# Mutations in an antibody Fv modelled against a HicA family toxin

The target was an addiction module toxin of the HicA family: MRLPRDVNGEEAVRALLRLGFSDLRQTGSHRIMRKEGRTVVVPMHRPIKPGTLKGLIEQSGVSLDDFLREL

The starting Fv, with heavy (HC) and light (LC) chains each numbered sequentially, was: VH: EVQLVQSGAEVKKPGASVKVSCKASGYTFTDDNIHWVRQAPGQGLEWIGGISPRYDYPIYRRKFQGRVTMTADTSTSTVYMELSSLRSEDTAVYYCARFHGNAFDYWGQGTLVTVSS VL: DVQVTQSPSSLSASVGDRVTITCRSSQSVEEILGKTGLSWYLHKPGKAPQLLIYEASNRASGVPDRFSGSGSGTDFTLTISSLQPEDFATYYCMQDEFDNTTFGQGTKVEIK

The two are predicted to dock like this:
């Protein structure tokens, strides 16, 4: 499964919202999101670096397939 | 000079709905979420919910799910809270507040909603 | 669901007294990016609440330095080092948990 290389922070936030995460706040260039005891920090870059994107998906506990489906 | 200015007092009958507005100024409206907190007579502060104006995405306290709707209008920098199926225990002062710096740093002046027959 | 309990529920004090109010959460208050989501508010009848302390220990802008906050985990304290006439009010702590944000029940500080 390949990580997409052109996902920006806004797209990641919207995917996580569709996956049931709540938007807590924005701190600087980062959006803080939470679901069921998991907190995800989303950098609001255009695009998110692929390694950073992989890390935030792992922090979310959402499968890569589910995340990609909600992009 | 951050300001949150709320709509005026309302008198409603049981079973009706009320819609309270909160107009924000003095900051970038989509940067910070706005929440609603109420205080019934003789009671403490009670959180109702909040909304992300950037994503038009509300989160409600479970007690109010099904009766409350929060929306945001970025063109007027205004959030709205609508509470339906009103009953006497909904009589309260309703506040909007900006969530910034991990706290509610600016509050609206409050809107008294009175529910009586 | 998280519960937040303040102690005491009310107290009587004189101008110049040191006042301590505690806030206890049923679950440890989470730190996000090293920041604790616990804040303190002052509330007087007919007025909007006023932020005093954010992130457990930081004074909000314009708040006098007689107000201080401390604590971590489940136990937090607001201290007023020398009570002034304008400080007679109800004080609330709040745990910032976006899907379950919770105020304490309040502590009323009255003139003796």
């Amino acid at each position: 499964m390949r990580l997409p290389r052109d996902v920006n922070g806004e797209e990641a936030v919207r995917a996580l919202l569709r996956l049931g995460f709540s938007d807590l706040r924005q701190t600087g260039s980062h959006r803080i999101m939470r679901k069921e005891g998991r907190t995800v920090v989303v950098p609001m870059h255009r695009p998110i670096k692929p390694g950073t994107l992989k890390g935030l998906i792992e922090q979310s506990g959402v499968s890569l397939d589910d995340f990609l489906r909600e992009l | 000079e951050v300001q949150l200015v709320q709509s005026g007092a309302e008198v409603k009958k049981p079973g009706a709905s009320v819609k309270v507005s909160c107009k924000a100024s003095g900051y970038t409206f989509t940067d910070d979420n706005i929440h609603w907190v109420r205080q019934a007579p003789g009671q403490g502060l009670e959180w109702i919910g909040g909304i992300s104006p950037r994503y038009d995405y509300p989160i409600y306290r479970r007690k109010f799910q099904g009766r409350v709707t929060m929306t945001a209008d970025t063109s007027t920098s205004t959030v709205y809270m609508e509470l339906s199926s009103l009953r006497s225990e909904d009589t309260a002062v309703y506040y909007c507040a900006r969530f910034h710096g991990n706290a509610f740093d600016y509050w609206g002046q409050g809107t008294l909603v009175t529910v009586s027959s | 669901d998280v519960q937040v309990t303040q102690s005491p529920s009310s107290l009587s004090a004189s101008v110049g007294d040191r006042v301590t109010i505690t806030c206890r959460s049923s679950q440890s208050v989470e730190e996000i990016l090293g920041k604790t989501g616990l804040s303190w508010y002052l509330h007087k009848p007919g007025k909007a609440p006023q932020l005093l302390i954010y992130e457990a220990s930081n004074r909000a802008s314009g708040v006098p330095d007689r107000f201080s906050g401390s604590g971590s985990g489940t136990d937090f304290t607001l201290t007023i080092s020398s009570l002034q006439p304008e400080d007679f009010a109800t004080y609330y702590c709040m745990q910032d948990e976006f899907d379950n944000t919770t105020f304490g029940q309040g502590t009323k500080v009255e003139i003796k």

All structures and binding outcomes described here were computed, and none was measured.

## LC phenylalanine 98 to glycine

In CDR-L3, LC Phe98 rested against target Ser22 and Leu24. With glycine in its place, predicted affinity rose sharply. Gly98 only grazed target Leu24 and Arg25, and LC Asp99 replaced LC Glu97 in a salt bridge to target Arg34. Removing the ring may have let the loop settle more favourably. This variant became the template, the design against which further mutations were compared.

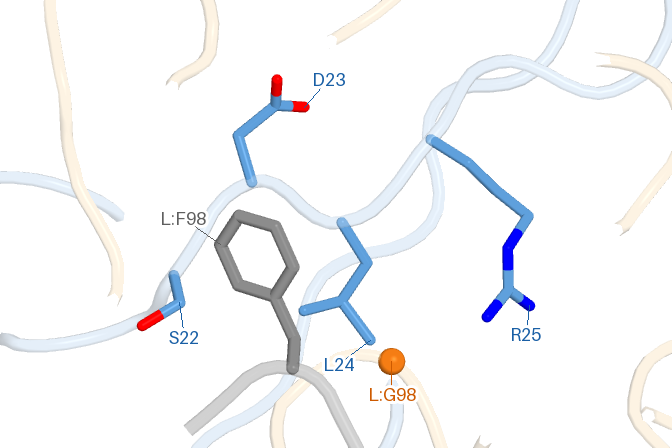
LC phenylalanine 98 (gray) to glycine (orange), with target residues Ser22 to Arg25 (blue). Throughout, dashed lines are the polar contacts of just the one model drawn; the description keeps to bonds found in a majority of the models.

## HC tyrosine 55 to phenylalanine and LC leucine 33 to phenylalanine

HC Tyr55, in CDR-H2, hydrogen-bonded to target Glu10 and packed against helical Glu10, Val13, Arg14 and Leu17 and strand residue Asp23. LC Leu33, in CDR-L1, touched target Thr27 and Val41. The double variant ranked lower. HC Phe55 kept the packing without the hydrogen bond, while LC Phe33 met target Ile32 and Val41. Neither mutation could be blamed alone.

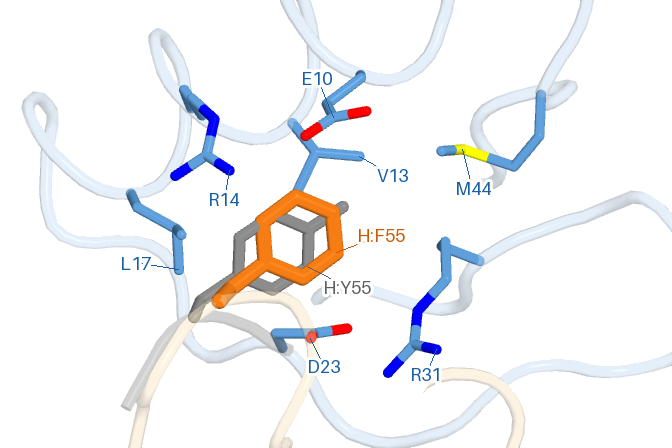
HC tyrosine 55 to phenylalanine, beside target Glu10, Val13, Arg14 and Leu17.

## HC tyrosine 55 to arginine

Arginine replaced the HC Tyr55 ring that lay against the target helix. The variant was far less likely to bind, by the model. No reliable pose emerged, but a flexible cation probably substituted poorly for a ring beside target Val13, Leu17 and the positive Arg14.

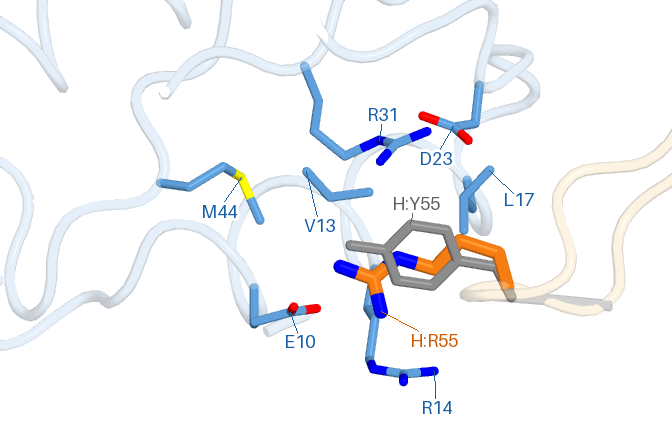
HC tyrosine 55 to arginine, superposed on the template's pose, near target Glu10 and Arg14.

## HC tyrosine 55 to asparagine and LC glutamate 30 to lysine

This variant altered both the helix contact at HC Tyr55 and the CDR-L1 salt bridge from LC Glu30 to target Arg34. The modelled interface deteriorated markedly. HC Asn55 touched target Leu17 and hydrogen-bonded to Asp23, while LC Lys30 scarcely reached target Arg34. Lost packing and charge reversal could both have contributed.

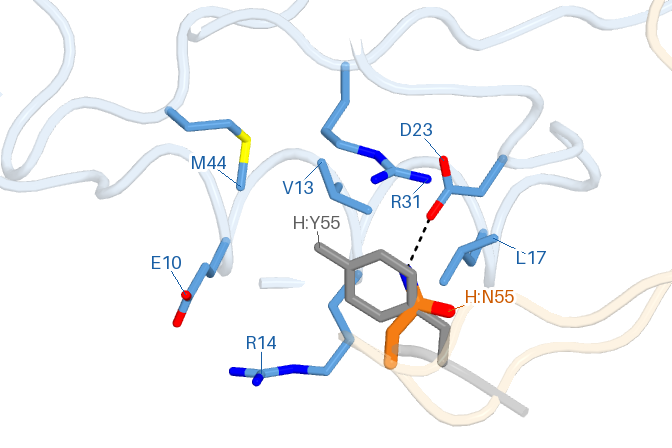
HC tyrosine 55 to asparagine, with target Glu10, Leu17 and Asp23.

## HC tyrosine 55 to serine

Serine kept a hydroxyl at HC 55 but removed the ring that spanned the target helix. Predicted affinity fell. Ser55 hydrogen-bonded to target Asp23, and HC Arg54 gained contacts with target Gln26 and Met44, but these apparently could not replace the helix packing.

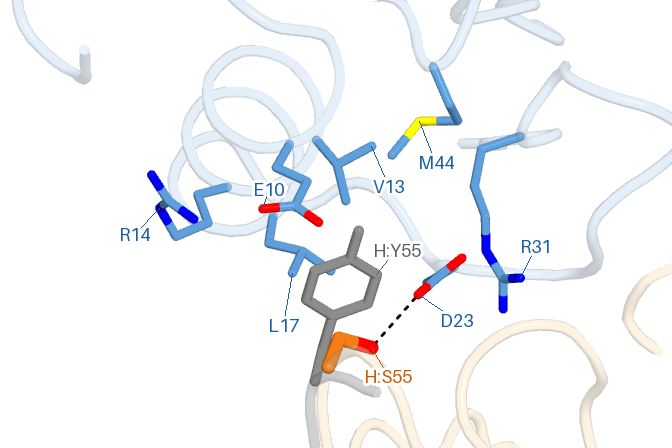
HC tyrosine 55 to serine, with target Leu17, Asp23 and Met44.

## HC tyrosine 55 to phenylalanine and LC leucine 33 to valine

HC Tyr55 again lost the hydroxyl bonded to target Glu10, while LC Leu33, on target Thr27 and Val41, was shortened. The pair was predicted to be harmless but was not carried forward. HC Phe55 preserved the helix packing, and LC Val33 shifted to target Ile32. Unless valine compensated, the ring seemed to matter more than its hydroxyl.

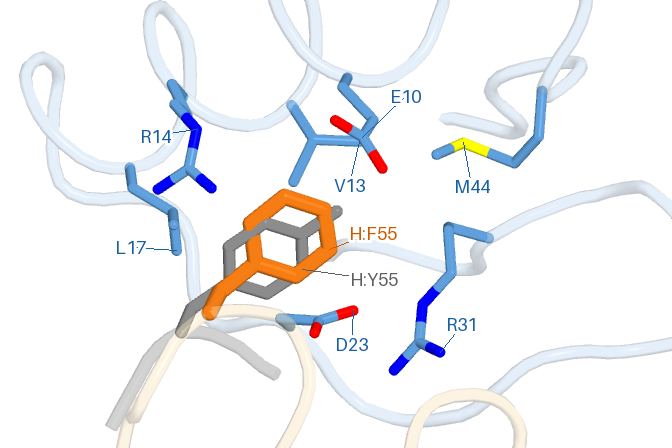
HC tyrosine 55 to phenylalanine, with target Glu10, Val13 and Asp23.

## LC leucine 33 to tyrosine

Tyrosine was placed where LC Leu33 met target Thr27 and Val41. This mutation was predicted to be harmful. Tyr33 retained only the Val41 contact, perhaps because its long, polar-tipped side chain fitted the strand surface poorly.

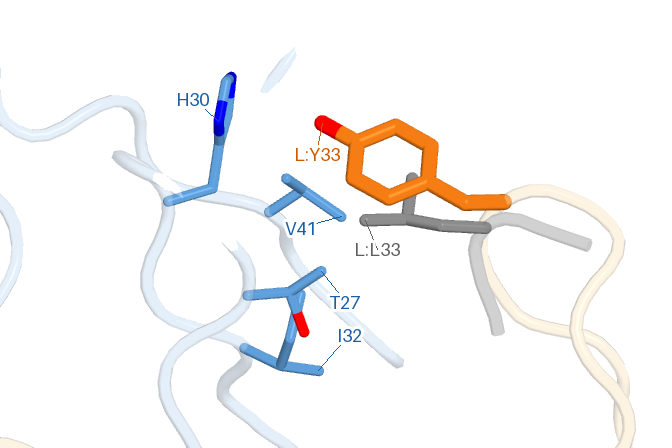
LC leucine 33 to tyrosine, with target Thr27, His30, Ile32 and Val41.

## HC asparagine 33 to valine

In CDR-H1, HC Asn33 hydrogen-bonded to target Arg31 and to the backbone of target Asp23 and Leu24. The valine variant ranked lower. Val33 merely packed against Leu24, suggesting that this exposed stretch of strand needed a polar partner.

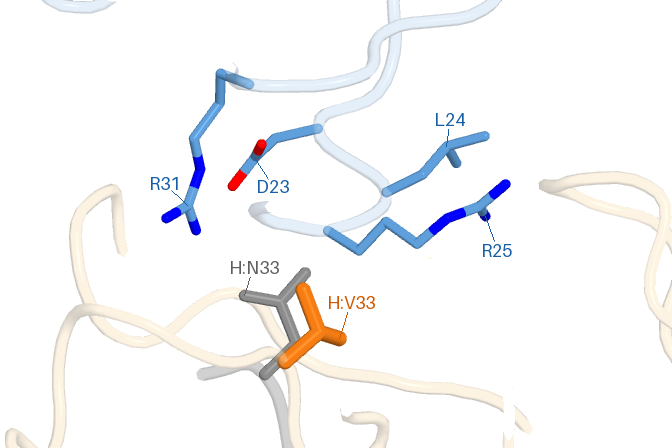
HC asparagine 33 to valine, with target Asp23, Leu24 and Arg31.

## LC glycine 37 to leucine and LC threonine 101 to tyrosine

Neither LC Gly37 in CDR-L1 nor LC Thr101 in CDR-L3 consistently touched the target. When both were enlarged, the modelled interface improved. LC Tyr101 hydrogen-bonded to target Arg25, which LC Leu37 brushed, although LC Asp99 lost its salt bridge. Fuller enclosure of Arg25 was a plausible cause, but the two contributions were not separated. Both mutations entered the template.

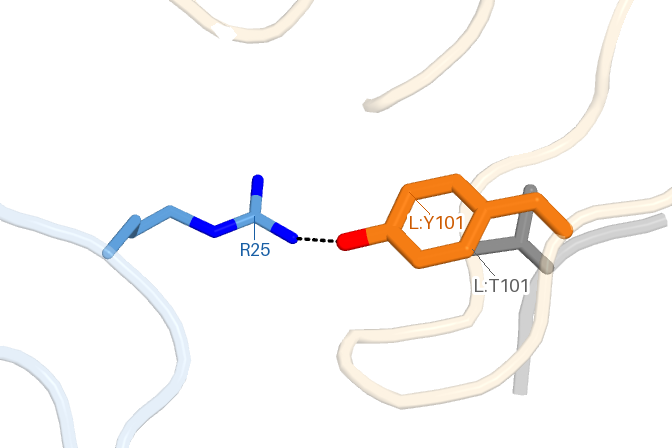
LC threonine 101 to tyrosine, beside target Arg25.

## HC asparagine 102 to glutamate and LC glutamate 30 to glutamine

HC Asn102, in CDR-H3, hydrogen-bonded to target Arg25, and LC Glu30 paired with target Arg34. Mutating both left predicted affinity about level, and the template stood. HC Glu102 formed a salt bridge with target Arg25 and bonded to Thr27, whereas LC Gln30 kept only a hydrogen bond to target Arg34. The gained and lost ion pairs may have cancelled.

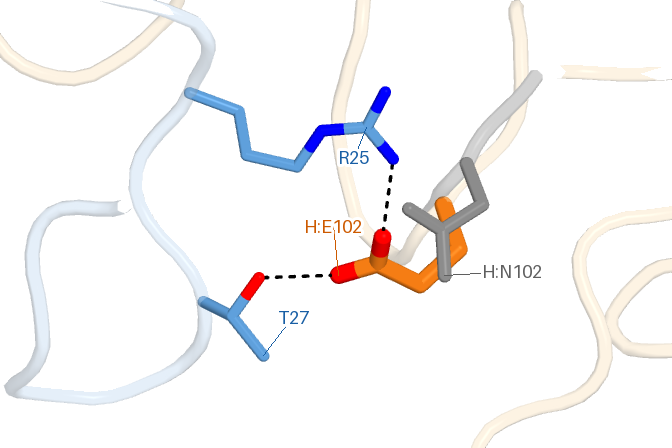
HC asparagine 102 to glutamate, with target Arg25 and Thr27.

## HC arginine 54 to phenylalanine

HC Arg54, in CDR-H2, formed a salt bridge with target Glu10 but lay near the like-charged target Arg31. The phenylalanine variant ranked alongside the template and was not retained. Phe54 packed against target Glu10 and Arg14, while HC Tyr55 lost its bond to Glu10. New packing and reduced repulsion possibly offset the polar losses.

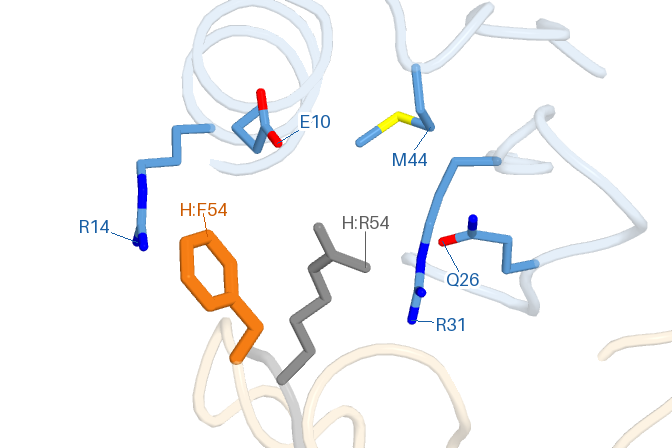
HC arginine 54 to phenylalanine, with target Glu10, Arg14 and Arg31.

## HC tyrosine 57 to serine

HC Tyr57, also in CDR-H2, lay against target Leu17 and Ser22, hydrogen-bonding to the latter. Serine made the design more likely to bind, by the model, and joined the template. Ser57 itself made little contact, but new hydrogen bonds linked the HC Asp31 backbone to target Arg31 and HC Asn33 to the target Asp23 backbone. The smaller residue may have let CDR-H1 seat more closely.

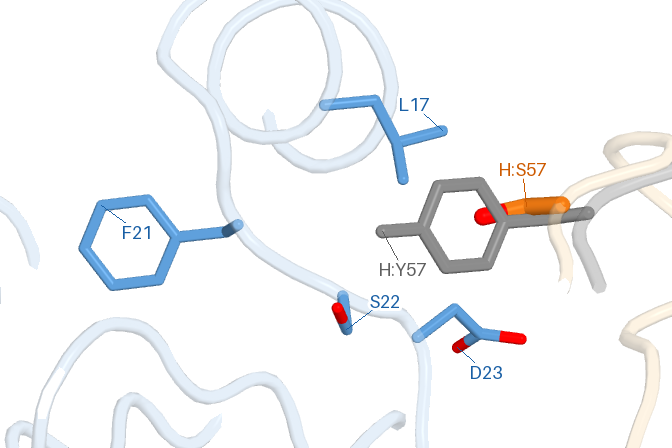
HC tyrosine 57 to serine, with target Leu17, Ser22 and Asp23.

## LC leucine 37 to phenylalanine

LC Leu37, which lightly touched target Arg25, was enlarged to phenylalanine. Predicted affinity fell steeply. Phe37 packed against Arg25, but HC Asp31, Asn33 and Arg54 lost bonds or packing with target Arg31. The rigid ring may have pushed the target out of register with the HC loops.

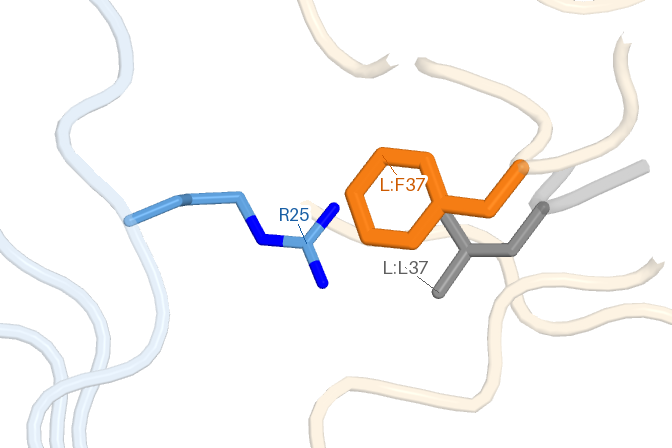
LC leucine 37 to phenylalanine, beside target Arg25.

## LC glycine 98 to glutamate

In this template, the LC Gly98 backbone hydrogen-bonded to target Arg25. With glutamate there, the modelled interface deteriorated. Glu98 lost that bond and only skimmed target Arg34 and Gly37, while HC contacts shifted from target Arg31 towards Ser22 and Asp23. Like the earlier phenylalanine, glutamate probably hindered a loop conformation open to glycine.

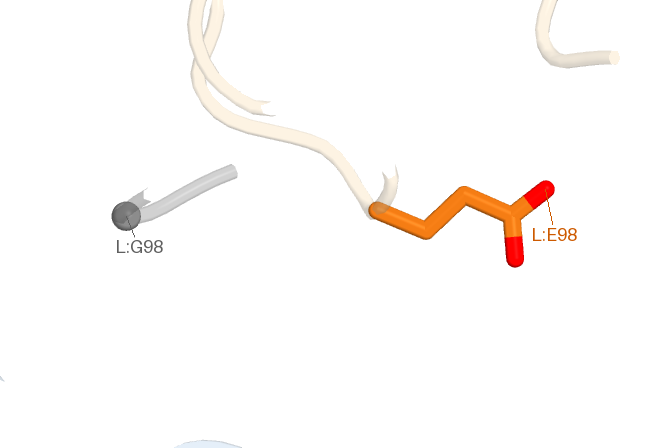
LC glycine 98 to glutamate, with the template superposed on the new pose and no target residue near enough to draw.

## LC leucine 33 to phenylalanine

LC Leu33, now packed only against target Thr27, was this time mutated alone. Phenylalanine was predicted to be harmless, but leucine stayed. Phe33 reached target Thr27, Ile32 and Val41, while LC Ile32 lost its packing and LC Gly98 its hydrogen bond, which may have erased any gain.

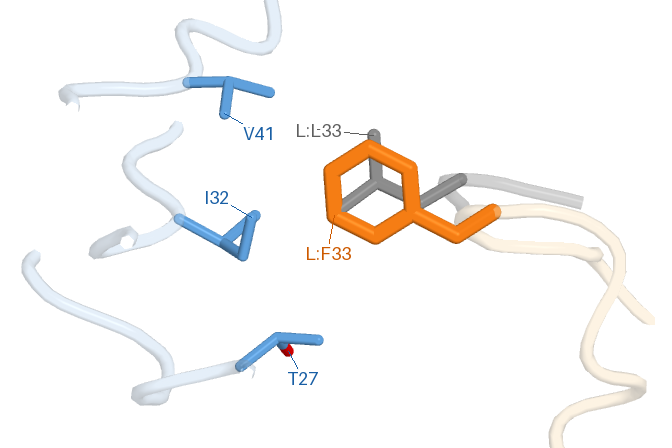
LC leucine 33 to phenylalanine, with target Thr27, Ile32 and Val41.

## HC tyrosine 55 to lysine

HC Tyr55 by now touched target Arg31 as well as the helix and Asp23. The lysine variant ranked far lower. Lys55 kept only the contact with target Leu17, presumably because a slender, charged chain could not cover the surface as a ring did.

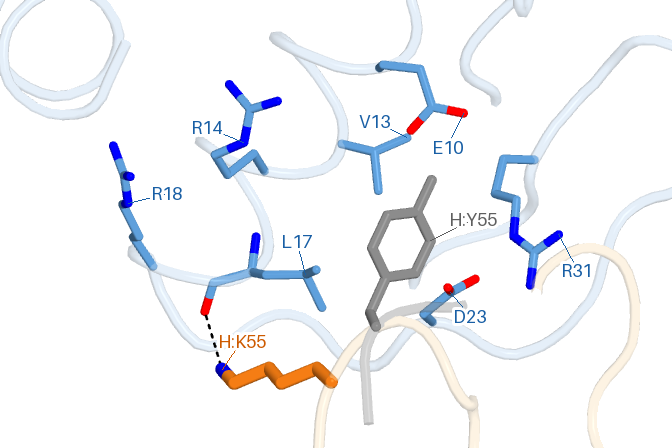
HC tyrosine 55 to lysine, with target Glu10, Arg14, Leu17 and Arg31.

## HC asparagine 102 to histidine

Histidine replaced HC Asn102, a hydrogen-bond partner of target Arg25. Predicted affinity was essentially unchanged, and the template was kept. His102 both bonded to and packed against Arg25, while LC Leu33 left target Thr27. The position appeared to tolerate different polar partners for this arginine.

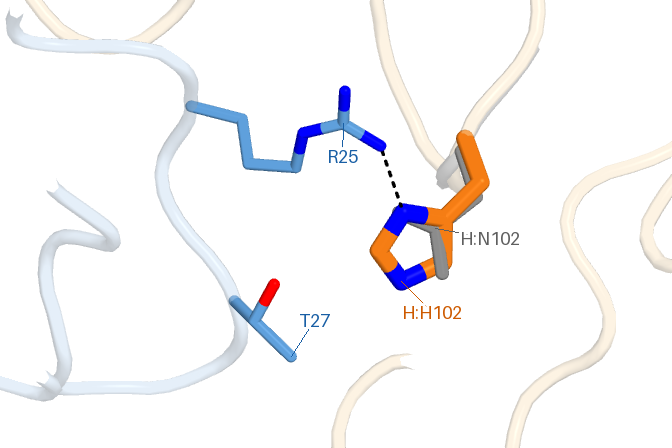
HC asparagine 102 to histidine, with target Arg25 and Thr27.

## HC tyrosine 55 to arginine and LC aspartate 99 to lysine

Positive charges replaced HC Tyr55, on the target helix, and LC Asp99, a CDR-L3 residue in marginal contact with target Leu24 and Arg34. The combination was predicted to be severely harmful. Its pose was too uncertain for contacts to explain this, although HC Arg55 alone had fared similarly in an earlier template.

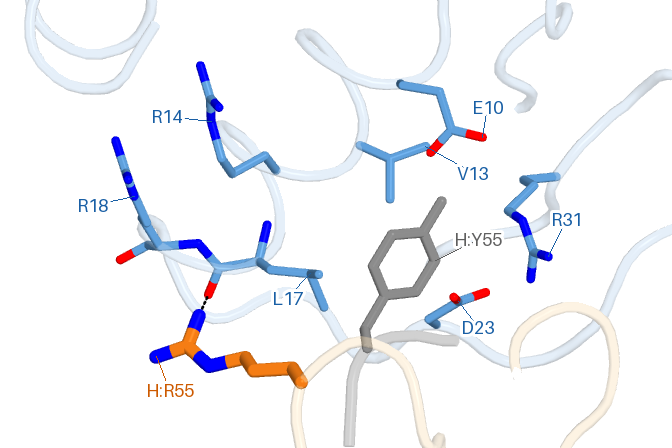
HC tyrosine 55 to arginine, with target Glu10, Arg14, Leu17 and Arg18.

## The final design and the target's preferences

The best design combined LC phenylalanine 98 to glycine, LC glycine 37 to leucine, LC threonine 101 to tyrosine and HC tyrosine 57 to serine. It ranked far higher than the start, with a confidently predicted interface.

Its sequence was: VH: EVQLVQSGAEVKKPGASVKVSCKASGYTFTDDNIHWVRQAPGQGLEWIGGISPRYDSPIYRRKFQGRVTMTADTSTSTVYMELSSLRSEDTAVYYCARFHGNAFDYWGQGTLVTVSS VL: DVQVTQSPSSLSASVGDRVTITCRSSQSVEEILGKTLLSWYLHKPGKAPQLLIYEASNRASGVPDRFSGSGSGTDFTLTISSLQPEDFATYYCMQDEGDNYTFGQGTKVEIK

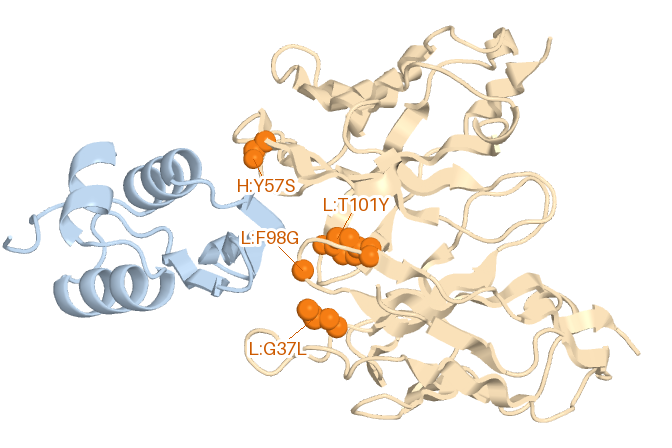
The final complex, with the target pale blue, the binder pale orange and mutated side chains as orange spheres.

The predictions most consistently favoured an aromatic ring at HC 55 against target Glu10, Val13, Arg14 and Leu17, and penalised small polar or positive replacements. They favoured an amide at HC 33 for the target strand backbone, and surrounded target Arg25 with an acid (LC Asp96), hydrogen-bond partners (LC Tyr101 and HC Asn102) and a ring (HC Phe99). LC Glu30 paired with target Arg34, and lysine there appeared only in a variant that ranked far lower.

More contact was not always better. The model preferred glycine at LC 98 and serine at HC 57 to aromatics that touched more of the target, while HC 54 and HC 102 allowed some latitude. The predictions favoured avoiding tyrosine at LC 33, a large side chain at LC 98 and phenylalanine at LC 37, where leucine was accommodated.